User: The target is a viral nonstructural protein, possibly just one domain of it, and the binder is an antibody Fv.

Target sequence: MILKVFCLYDLKVGVFNTPFFMAHVGQAVRACMDLGRDRETMVGRHPADFALLEIGEYDDQNGMLVAINHRNLGSVVSMMGSEQGEFDLKAAQ

Starting Fv: VH: EVQLVESGGGLVQPGGSLRLSCAASGFNFSRYQMSWVRQAPGKGPEWVANIYPDGSRKHYVDSVKGRFTISRDNAKNSLYLQMNSLRAEDTAVYYCARIFEPSQAFEYWGQGTLVTVSS VL: DIQMTQSPSSLSASVGDRVTVTCRASEFIYANLNWYQQKPGKAPKVLIYAAEELQSGVPSRFSGSGSGTDFTLTISSLQPEDFATYYCQQSYSDPWTFGQGTKLEIK

Co-folded model of the target and the binder:
């Protein structure tokens, strides 16, 4: 299976946080929306400061990791917004 | 002040080659994605290629893949575009641009260098 | 490839007018929409990135809105220096593509 590689980019510091892997963009978006609603996290306290990026692919059959031209899926705050967040969740299903 | 200065454009016959250069100053060049963007007369801009800060990750529009090579020399703060097997449709002003993460916008542009491919 | 369609292709307006330009993507691009201004003989200049974020040094009369596939650039009170061609550009998926442009002319 090809997994997608995601990072949250911290716009205030200008760095990529630890990457994570999911099969679908919608799963990553949902996870970031949940994180943005959790006031106990840095992301939840500052959702406008983090952007979700798709940065690569991982093939779990051969262990190959491949970089892609980065895709910006939007800030956590805009994923939590009404129309875009709902669209992203619908597209994932 | 961010400055990007392109050079190496000119008139060339179809099938010919040119090498474009872009001298960067006013920022830490080695930390930024860089791009070539071209604009044919009377047309909108077209992304040609981009290169990541490490110089090894490169991406191209399909129409130039196999003919053009983007490269960078971080020690010289310079970006390059080697253009081989030139065609009439490659005629354009070529811009050097700095990419802004995470939006992937072309944040700063040079003034461009004209490439004309004509018999 | 993601196609970007701008509307209108050209527009005449007077100083002080409120001007709106639209851009439609052929696929969902989230907020990956950038707006550029280009004057004759000059390189494009970024105005708006990430659909709504104003670039530093750009006057506040410029604003962007939208997400997904439908995007808008607004100039709230047109100034003489705003007569130019405006381009939208998606930066979601390569090849990164531009719209055909909107030429804004003085009436």
């Amino acid at each position: 299976m090809i997994l997608k590689v995601f990072c949250l980019y911290d716009l205030k510091v200008g760095v990529f946080n630890t990457p994570f892997f999911m099969a679908h963009v919608g799963q990553a978006v949902r996870a970031c929306m949940d994180l943005g609603r959790d006031r106990e996290t840095m992301v939840g306290r500052h959702p406008a400061d983090f952007a979700l990026l798709e940065i690569g692919e991982y093939d779990d059959q051969n262990g190959m990791l491949v970089a892609i031209n980065h895709r910006n899926l939007g800030s956590v705050v805009s994923m939590m917004g009404s129309e875009q967040g709902e669209f992203d969740l619908k597209a994932a299903q | 002040e961010v400055q990007l200065v392109e050079s190496g454009g000119g008139l060339v016959q179809p099938g010919g080659s040119l090498r474009l250069s872009c001298a960067a100053s006013g920022f830490n060049f080695s930390r930024y994605q860089m791009s070539w963007v071209r604009q044919a007369p009377g047309k909108g801009p077209e992304w040609v290629a981009n290169i990541y800060p490490d110089g090894s990750r490169k991406h191209y529009v399909d129409s130039v893949k196999g003919r053009f090579t983007i490269s960078r020399d971080n020690a010289k703060n310079s970006l390059y575009l080697q253009m081989n097997s030139l065609r009439a449709e490659d005629t354009a002003v070529y811009y050097c641009a700095r990419i802004f993460e995470p939006s992937q916008a072309f944040e700063y542009w040079g003034q461009g260098t004209l490439v004309t491919v004509s018999s | 490839d993601i196609q970007m369609t701008q509307s209108p292709s050209s527009l005449s307006a007077s100083v002080g007018d409120r001007v709106t330009v639209t851009c439609r993507a052929s696929e969902f691009i989230y907020a990956n929409l950038n707006w550029y201004q280009q004057k004759p003989g000059k390189a494009p200049k970024v105005l708006i990135y990430a659909a709504e974020e104003l670039q530093s040094g750009v006057p506040s009369r410029f604003s962007g809105s939208g997400s997904g596939t439908d995007f808008t650039l607004t100039i709230s009170s047109l100034q003489p220096e705003d007569f130019a061609t405006y381009y939208c550009q998606q930066s979601y998926s390569d090849p990164w593509t531009f719209g055909q442009g909107t030429k804004l002319e003085i009436k």

What is the site like?

Advisor: It centres on the target's Ile68–Asn69–His70 loop and the following strand, Arg71 to Gly74, with Tyr9, Leu11 and Phe16 offering hydrophobic surface. All structures and effects on binding here are computed predictions, not laboratory measurements. Numbering runs sequentially along each chain.

User: What happens with arginine in place of heavy-chain Gln33, glutamate in place of heavy-chain Gln104 and tryptophan in place of light-chain Tyr30?

Advisor: Both glutamines graze target His70, Gln33 also brushes Asn69, and Tyr30 rests on target Leu73. The design is predicted to be very harmful. No reliable binding arrangement emerges, so the new charges and larger ring cannot be judged separately. The starting Fv remains the parent sequence.

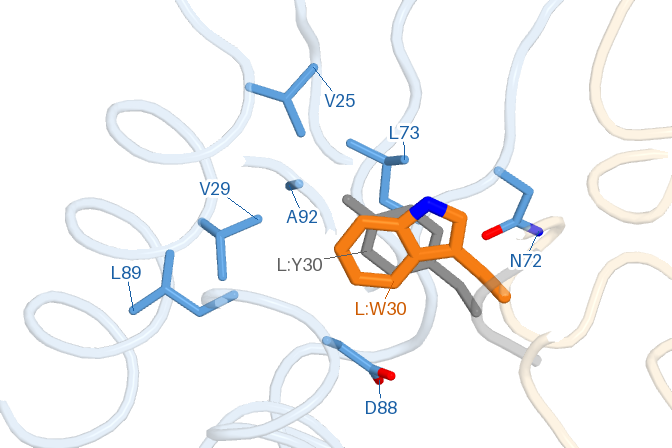
Tryptophan (orange) in place of light-chain Tyr30 (gray), with target residues including Val25, Leu73 and Asp88 in blue. Throughout, dashed lines are the polar contacts of just the one model drawn; some don't hold up in repeat predictions, and the text doesn't count them.

User: And threonine in place of light-chain Tyr30, with arginine in place of light-chain Ser93?

Advisor: Tyr30 covers target Leu73, while Ser93 hardly reaches target Arg71. This pair is predicted to diminish binding sharply and is dropped. The antibody's placement becomes uncertain; lost aromatic packing or repulsion between arginines could be responsible.

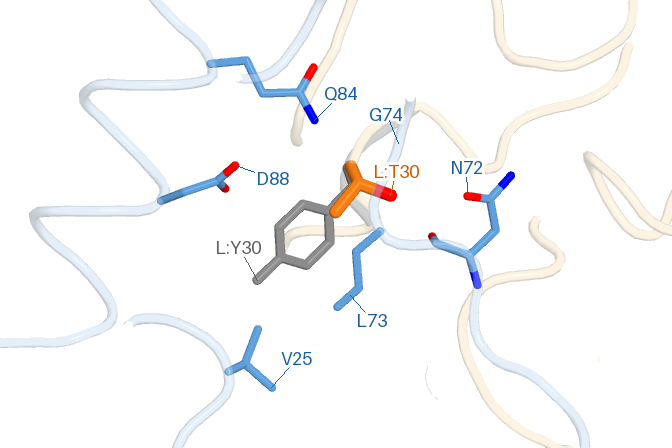
Threonine in place of light-chain Tyr30, overlaid on the parent's pose near target Val25 and Leu73.

User: What about glutamine in place of both light-chain Ala31 and light-chain Tyr92?

Advisor: Ala31 has no consistent contact, whereas Tyr92 lies against target Arg71 and Leu73. The mutations are predicted to destabilize the complex, so the parent stands. The new contacts cannot be read with confidence, though glutamine may replace the flat ring poorly.

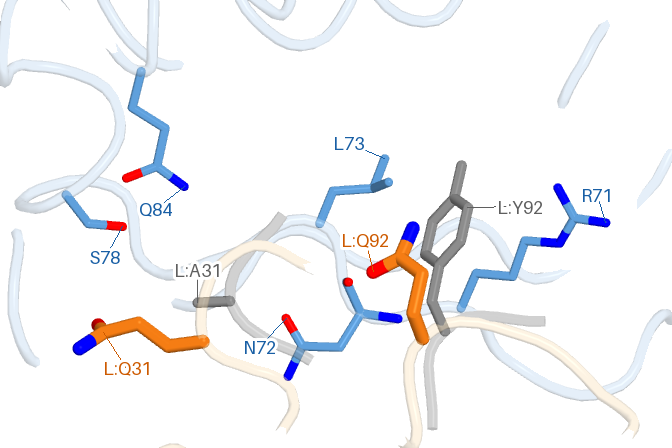
Glutamine in place of light-chain Ala31 and Tyr92, near target Arg71, Asn72 and Leu73.

User: Threonine in place of heavy-chain Asn50, plus arginine in place of light-chain Phe28?

Advisor: Asn50 hydrogen-bonds to target Asn69, and Phe28 has no lasting contact. The combination is predicted to be harmful and is discarded. It yields no trustworthy pose; threonine may be too short to reach Asn69, but neither mutation is isolated.

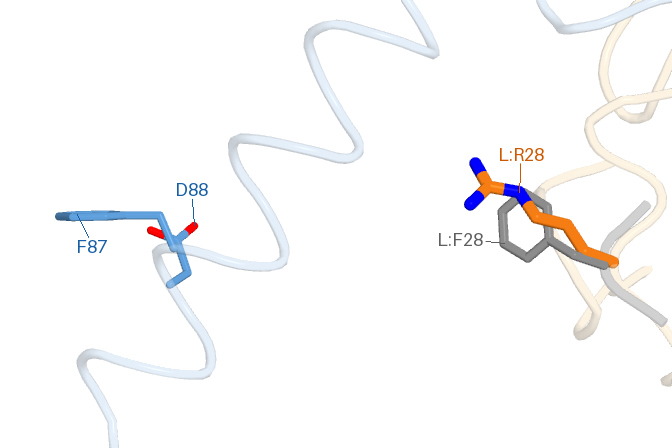
Arginine in place of light-chain Phe28, with target Phe87 and Asp88.

User: How does phenylalanine in place of light-chain Trp96 fare?

Advisor: Trp96, in the third light-chain loop, presses against target Asn69. The mutation is predicted to boost binding, and this becomes the parent sequence. Phe96 only skims Asn69, but the antibody shifts: heavy-chain Arg57 now hydrogen-bonds to the target's Ala67 backbone, and heavy-chain Phe100 meets target Tyr9. The smaller ring probably makes room for this repositioning.

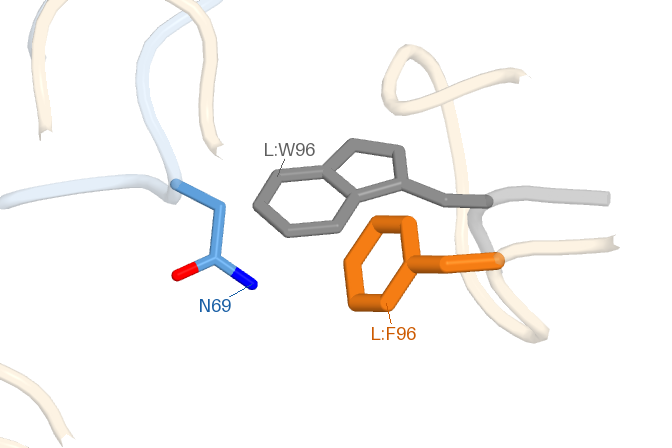
Phenylalanine in place of light-chain Trp96, beside target Asn69.

User: What about tyrosine in place of heavy-chain Arg57?

Advisor: Arg57 supplies that bond to the target's Ala67 backbone. Tyrosine is predicted to destabilize the complex severely and is not kept. No dependable docking remains, suggesting that a rigid ring cannot substitute for a long, flexible hydrogen-bond donor.

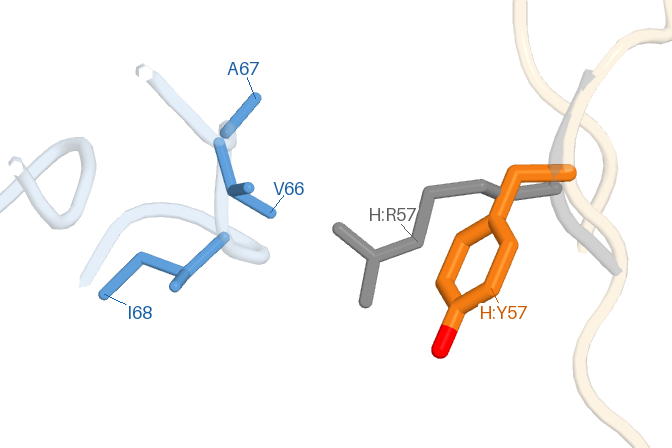
Tyrosine in place of heavy-chain Arg57, superimposed on the parent's pose beside target Val66, Ala67 and Ile68.

User: And leucine in place of heavy-chain Phe100?

Advisor: Phe100 leans on target Tyr9. Leucine is predicted to be very harmful, so phenylalanine stays. Leu100 loses touch with the target. Heavy-chain Asn50 and Tyr52 gain hydrogen bonds to the target loop, but the Arg57 bond disappears, as does heavy-chain Pro102's packing on target Phe16. The ring may help position its own loop.

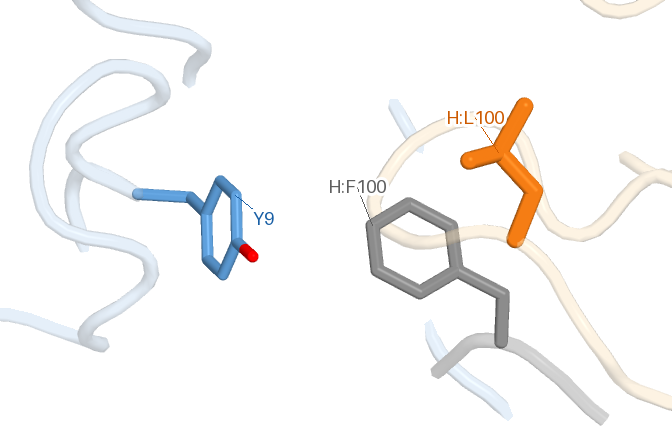
Leucine in place of heavy-chain Phe100, with target Tyr9.

User: Next door, proline in place of heavy-chain Glu101?

Advisor: Glu101 hydrogen-bonds to target His70 through its own backbone. Proline is predicted to stabilize the complex and joins the parent sequence. It preserves that bond and adds packing on target Phe16. Heavy-chain Gln104 gains contact with target His70 and light-chain Phe96 with Asn69, while heavy-chain Phe100 slips off Tyr9. Proline plausibly stiffens the loop and suits an aromatic neighbour better than a charge does.

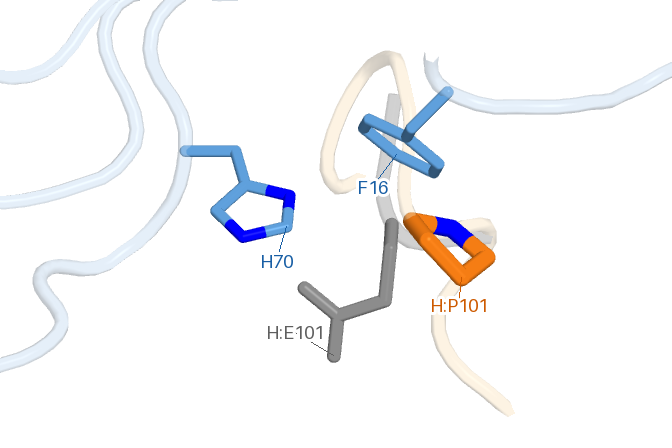
Proline in place of heavy-chain Glu101, with target Phe16 and His70.

User: What follows from phenylalanine in place of light-chain Tyr30 and tyrosine in place of light-chain Asn32?

Advisor: Tyr30 now contacts target Val25, Leu73 and Asp88. Asn32 lies against target Arg71 and Asn72, bonding to the latter's backbone. The design is predicted to diminish binding greatly and is set aside. Its pose is unresolved; a ring at 32 may crowd the strand, though the missing hydroxyl at 30 could also matter.

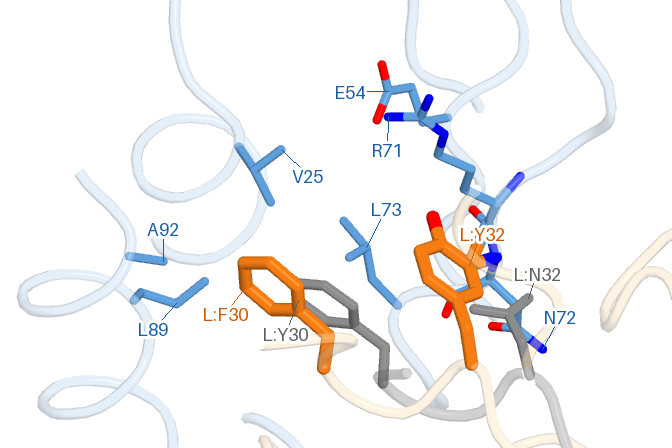
Phenylalanine in place of light-chain Tyr30 and tyrosine in place of light-chain Asn32, near target Val25, Arg71, Asn72 and Leu73.

User: Aspartate in place of light-chain Tyr92?

Advisor: Tyr92 packs against target Arg71 and bonds to it through its own backbone. Aspartate is predicted to be harmful, leaving the parent unchanged. It forms a salt bridge with Arg71 and a backbone bond to target Asn69, but hydrogen bonds vanish between heavy-chain Gln33 and Asn69 and between light-chain Ser67 and target Gln84. Charge pairing apparently cannot make up for the ring.

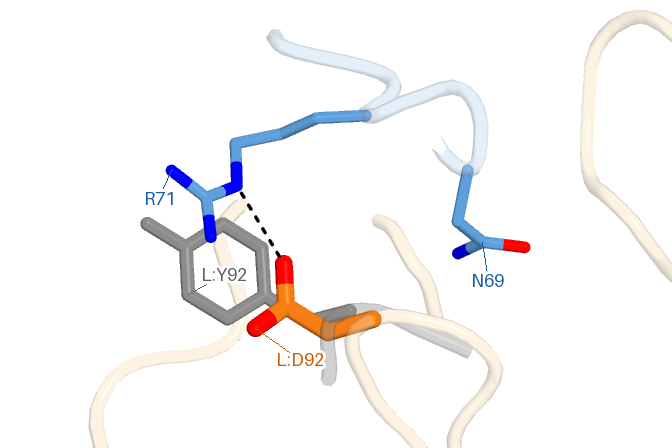
Aspartate in place of light-chain Tyr92, with target Asn69 and Arg71.

User: And tyrosine in place of light-chain Phe28?

Advisor: Phe28 now sits against target Phe87. The mutation is predicted to be harmless, with no clear gain, and is not carried forward. Tyr28 adds packing on target Asp88 and Ala91 and hydrogen bonds to Asp88. Perhaps these merely replace bonds to water.

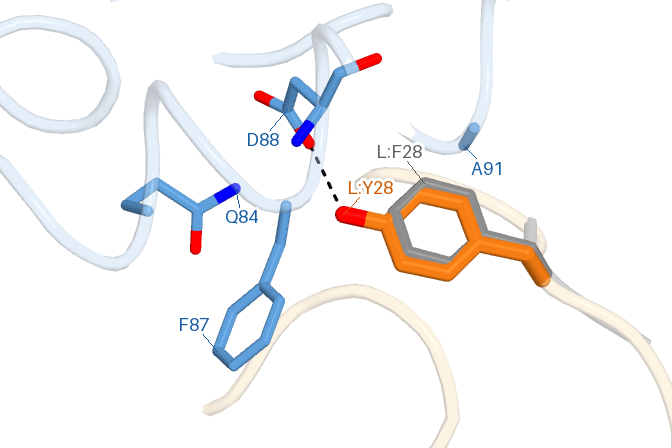
Tyrosine in place of light-chain Phe28, near target Phe87, Asp88 and Ala91.

User: What about tryptophan in place of heavy-chain Tyr52, with glutamine in place of light-chain Glu53?

Advisor: Tyr52 bonds to the target backbone at Ile68 and Asn69, and Glu53 touches target Leu11. Together they are predicted to be helpful, and both enter the parent sequence. Trp52 spreads over target Ala67, Ile68 and Asn69, hydrogen-bonding to Asn69, and Gln53 stays on Leu11, although light-chain Phe96 loses its Asn69 contact. Broader packing, removing a charge beside leucine, or both may explain the gain.

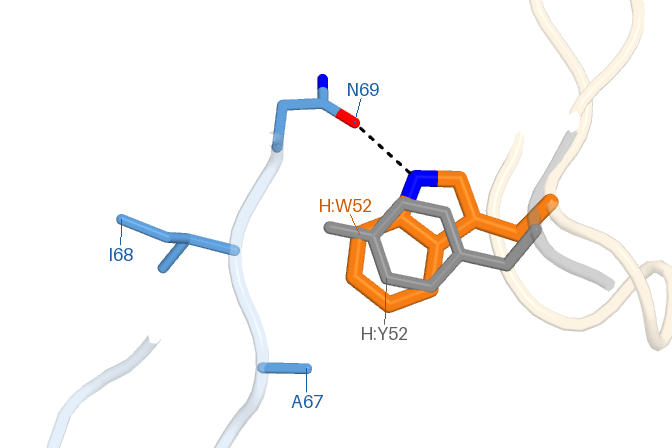
Tryptophan in place of heavy-chain Tyr52, with target Ala67, Ile68 and Asn69.

User: In the light chain, how about leucine in place of Asn32, glutamate in place of Gln53 and tryptophan in place of Ser93?

Advisor: Asn32 bonds to the target's Asn72 backbone, Gln53 contacts target Leu11, and Ser93 just brushes target Arg71. The trio is predicted to destabilize the complex greatly and is rejected. No convincing pose is found. Leucine's side chain cannot hydrogen-bond, but the other mutations may share the blame.

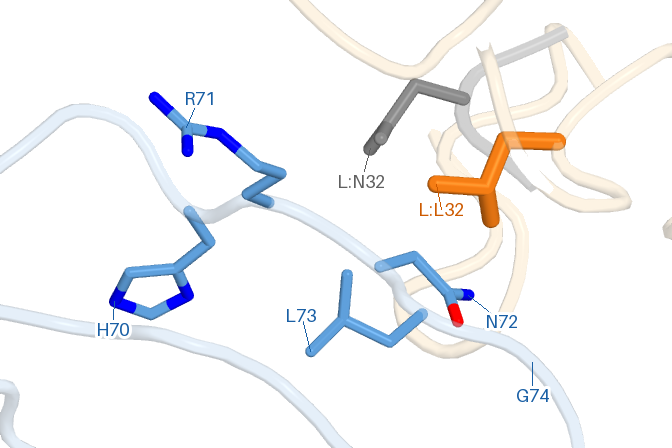
Leucine in place of light-chain Asn32, beside the target stretch from His70 to Gly74.

User: Isoleucine in place of light-chain Ala31?

Advisor: Ala31 now makes a backbone-to-backbone hydrogen bond with target Asn72. Isoleucine is predicted to diminish binding steeply, so alanine stays. Ile31 packs on target Asn72, Leu73 and Gly74, but the bond is gone, and heavy-chain Trp52, Pro102 and Gln104 each lose a contact. Its bulk probably pushes the backbones apart.

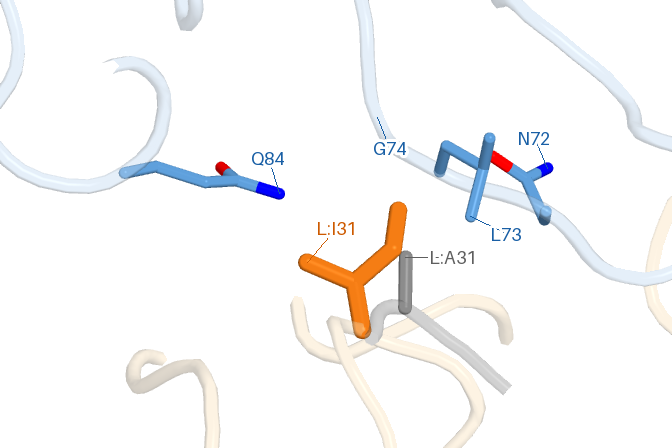
Isoleucine in place of light-chain Ala31, near target Asn72, Leu73 and Gly74.

User: What of glutamine in place of heavy-chain Asn50, serine in place of light-chain Asn32 and methionine in place of light-chain Ala50?

Advisor: Asn50 no longer holds a steady contact, Asn32 lies on target Arg71 and bonds to the Asn72 backbone, and Ala50 touches target Asn72. This design is predicted to boost binding and becomes the parent sequence. Gln50 hydrogen-bonds to target Asn69, Ser32 keeps the Asn72 bond and adds a backbone-to-backbone one, and Met50 covers target Ala51 and Asn72. Light-chain Phe96 regains Asn69. Longer reach at both 50 positions and a closer fit at 32 are plausible causes, though their shares are unknown.

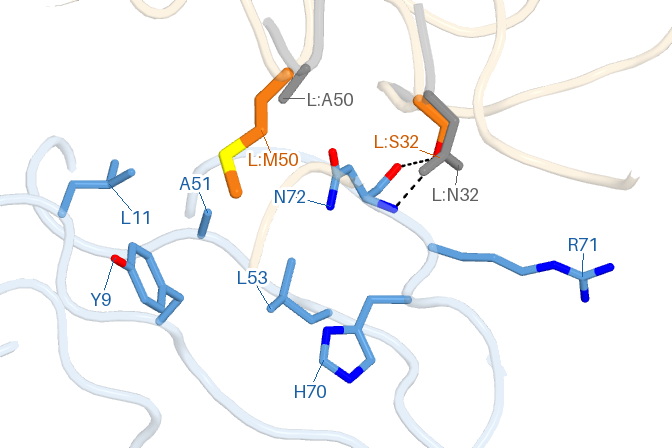
Serine in place of light-chain Asn32 and methionine in place of light-chain Ala50, near target Ala51, Arg71 and Asn72.

User: On this parent, what does leucine in place of heavy-chain Phe100 do?

Advisor: Here Phe100 only grazes target Tyr9. Leucine is again predicted to be very harmful and is dropped. It makes no stable contact, heavy-chain Gln33 and Trp52 lose interactions with target Asn69, and light-chain Met50 leaves target Ala51. Such distant effects suggest that the ring supports the binding surface.

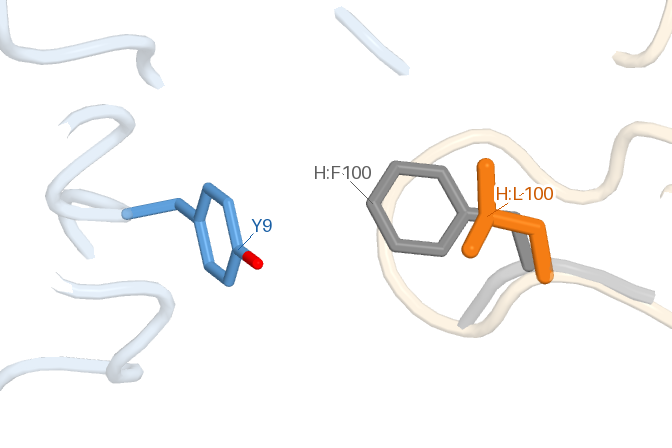
Leucine in place of heavy-chain Phe100, shown with target Tyr9.

User: And histidine in place of heavy-chain Gln50, with glycine in place of heavy-chain Ser103?

Advisor: Gln50 bonds to target Asn69, while Ser103 scarcely meets target Asn72. The pair is predicted to destabilize the complex strongly, so the parent is retained. His50 keeps the bond and Gly103 adds a backbone bond to Asn72, while heavy-chain Gln104 loses its packing on Asn69. These contacts do not explain so large a drop.

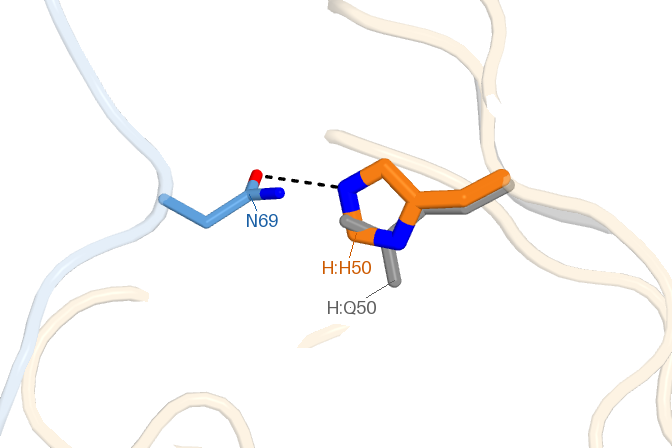
Histidine in place of heavy-chain Gln50, beside target Asn69.

User: Which design is best overall, and what does this target want?

Advisor: The best carries heavy-chain Gln50, Trp52 and Pro101 with light-chain Ser32, Met50, Gln53 and Phe96. It is predicted to bind far better than the starting Fv, with a confidently modelled interface.

Final Fv: VH: EVQLVESGGGLVQPGGSLRLSCAASGFNFSRYQMSWVRQAPGKGPEWVAQIWPDGSRKHYVDSVKGRFTISRDNAKNSLYLQMNSLRAEDTAVYYCARIFPPSQAFEYWGQGTLVTVSS VL: DIQMTQSPSSLSASVGDRVTVTCRASEFIYASLNWYQQKPGKAPKVLIYMAEQLQSGVPSRFSGSGSGTDFTLTISSLQPEDFATYYCQQSYSDPFTFGQGTKLEIK

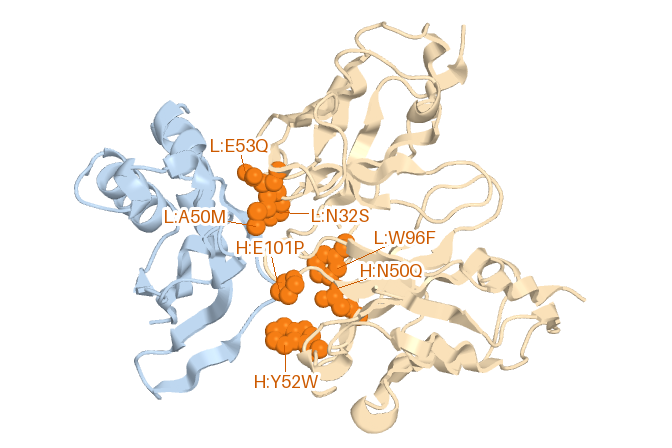
The final complex, with the target pale blue, the binder pale orange and the mutated side chains as orange spheres.

The predictions favor surrounding target Asn69 with hydrogen-bonding partners, heavy-chain Gln33, Gln50 and Trp52, and phenylalanine rather than tryptophan at light-chain 96. Heavy-chain Arg57 should reach the target's Ala67 backbone. Heavy-chain Pro101 and Pro102 cover target Phe16, with Pro102 also on Tyr9, and heavy-chain Phe100 probably supports them.

Along the target strand, they favor small residues at light-chain 31 and 32 that pair with the Asn72 backbone, flanked by light-chain Tyr30 on target Leu73 and Tyr92 on target Arg71. Light-chain Met50 and Gln53 meet target Ala51 and Leu11, though neither is assessed alone.

They disfavor bulk at light-chain 31 and probably 32, giving up the ring at heavy-chain 100 or light-chain 92, and tyrosine at heavy-chain 57. An added salt bridge or extra packing is not expected to help when it disturbs the hydrogen bonds around target Asn69 and Asn72.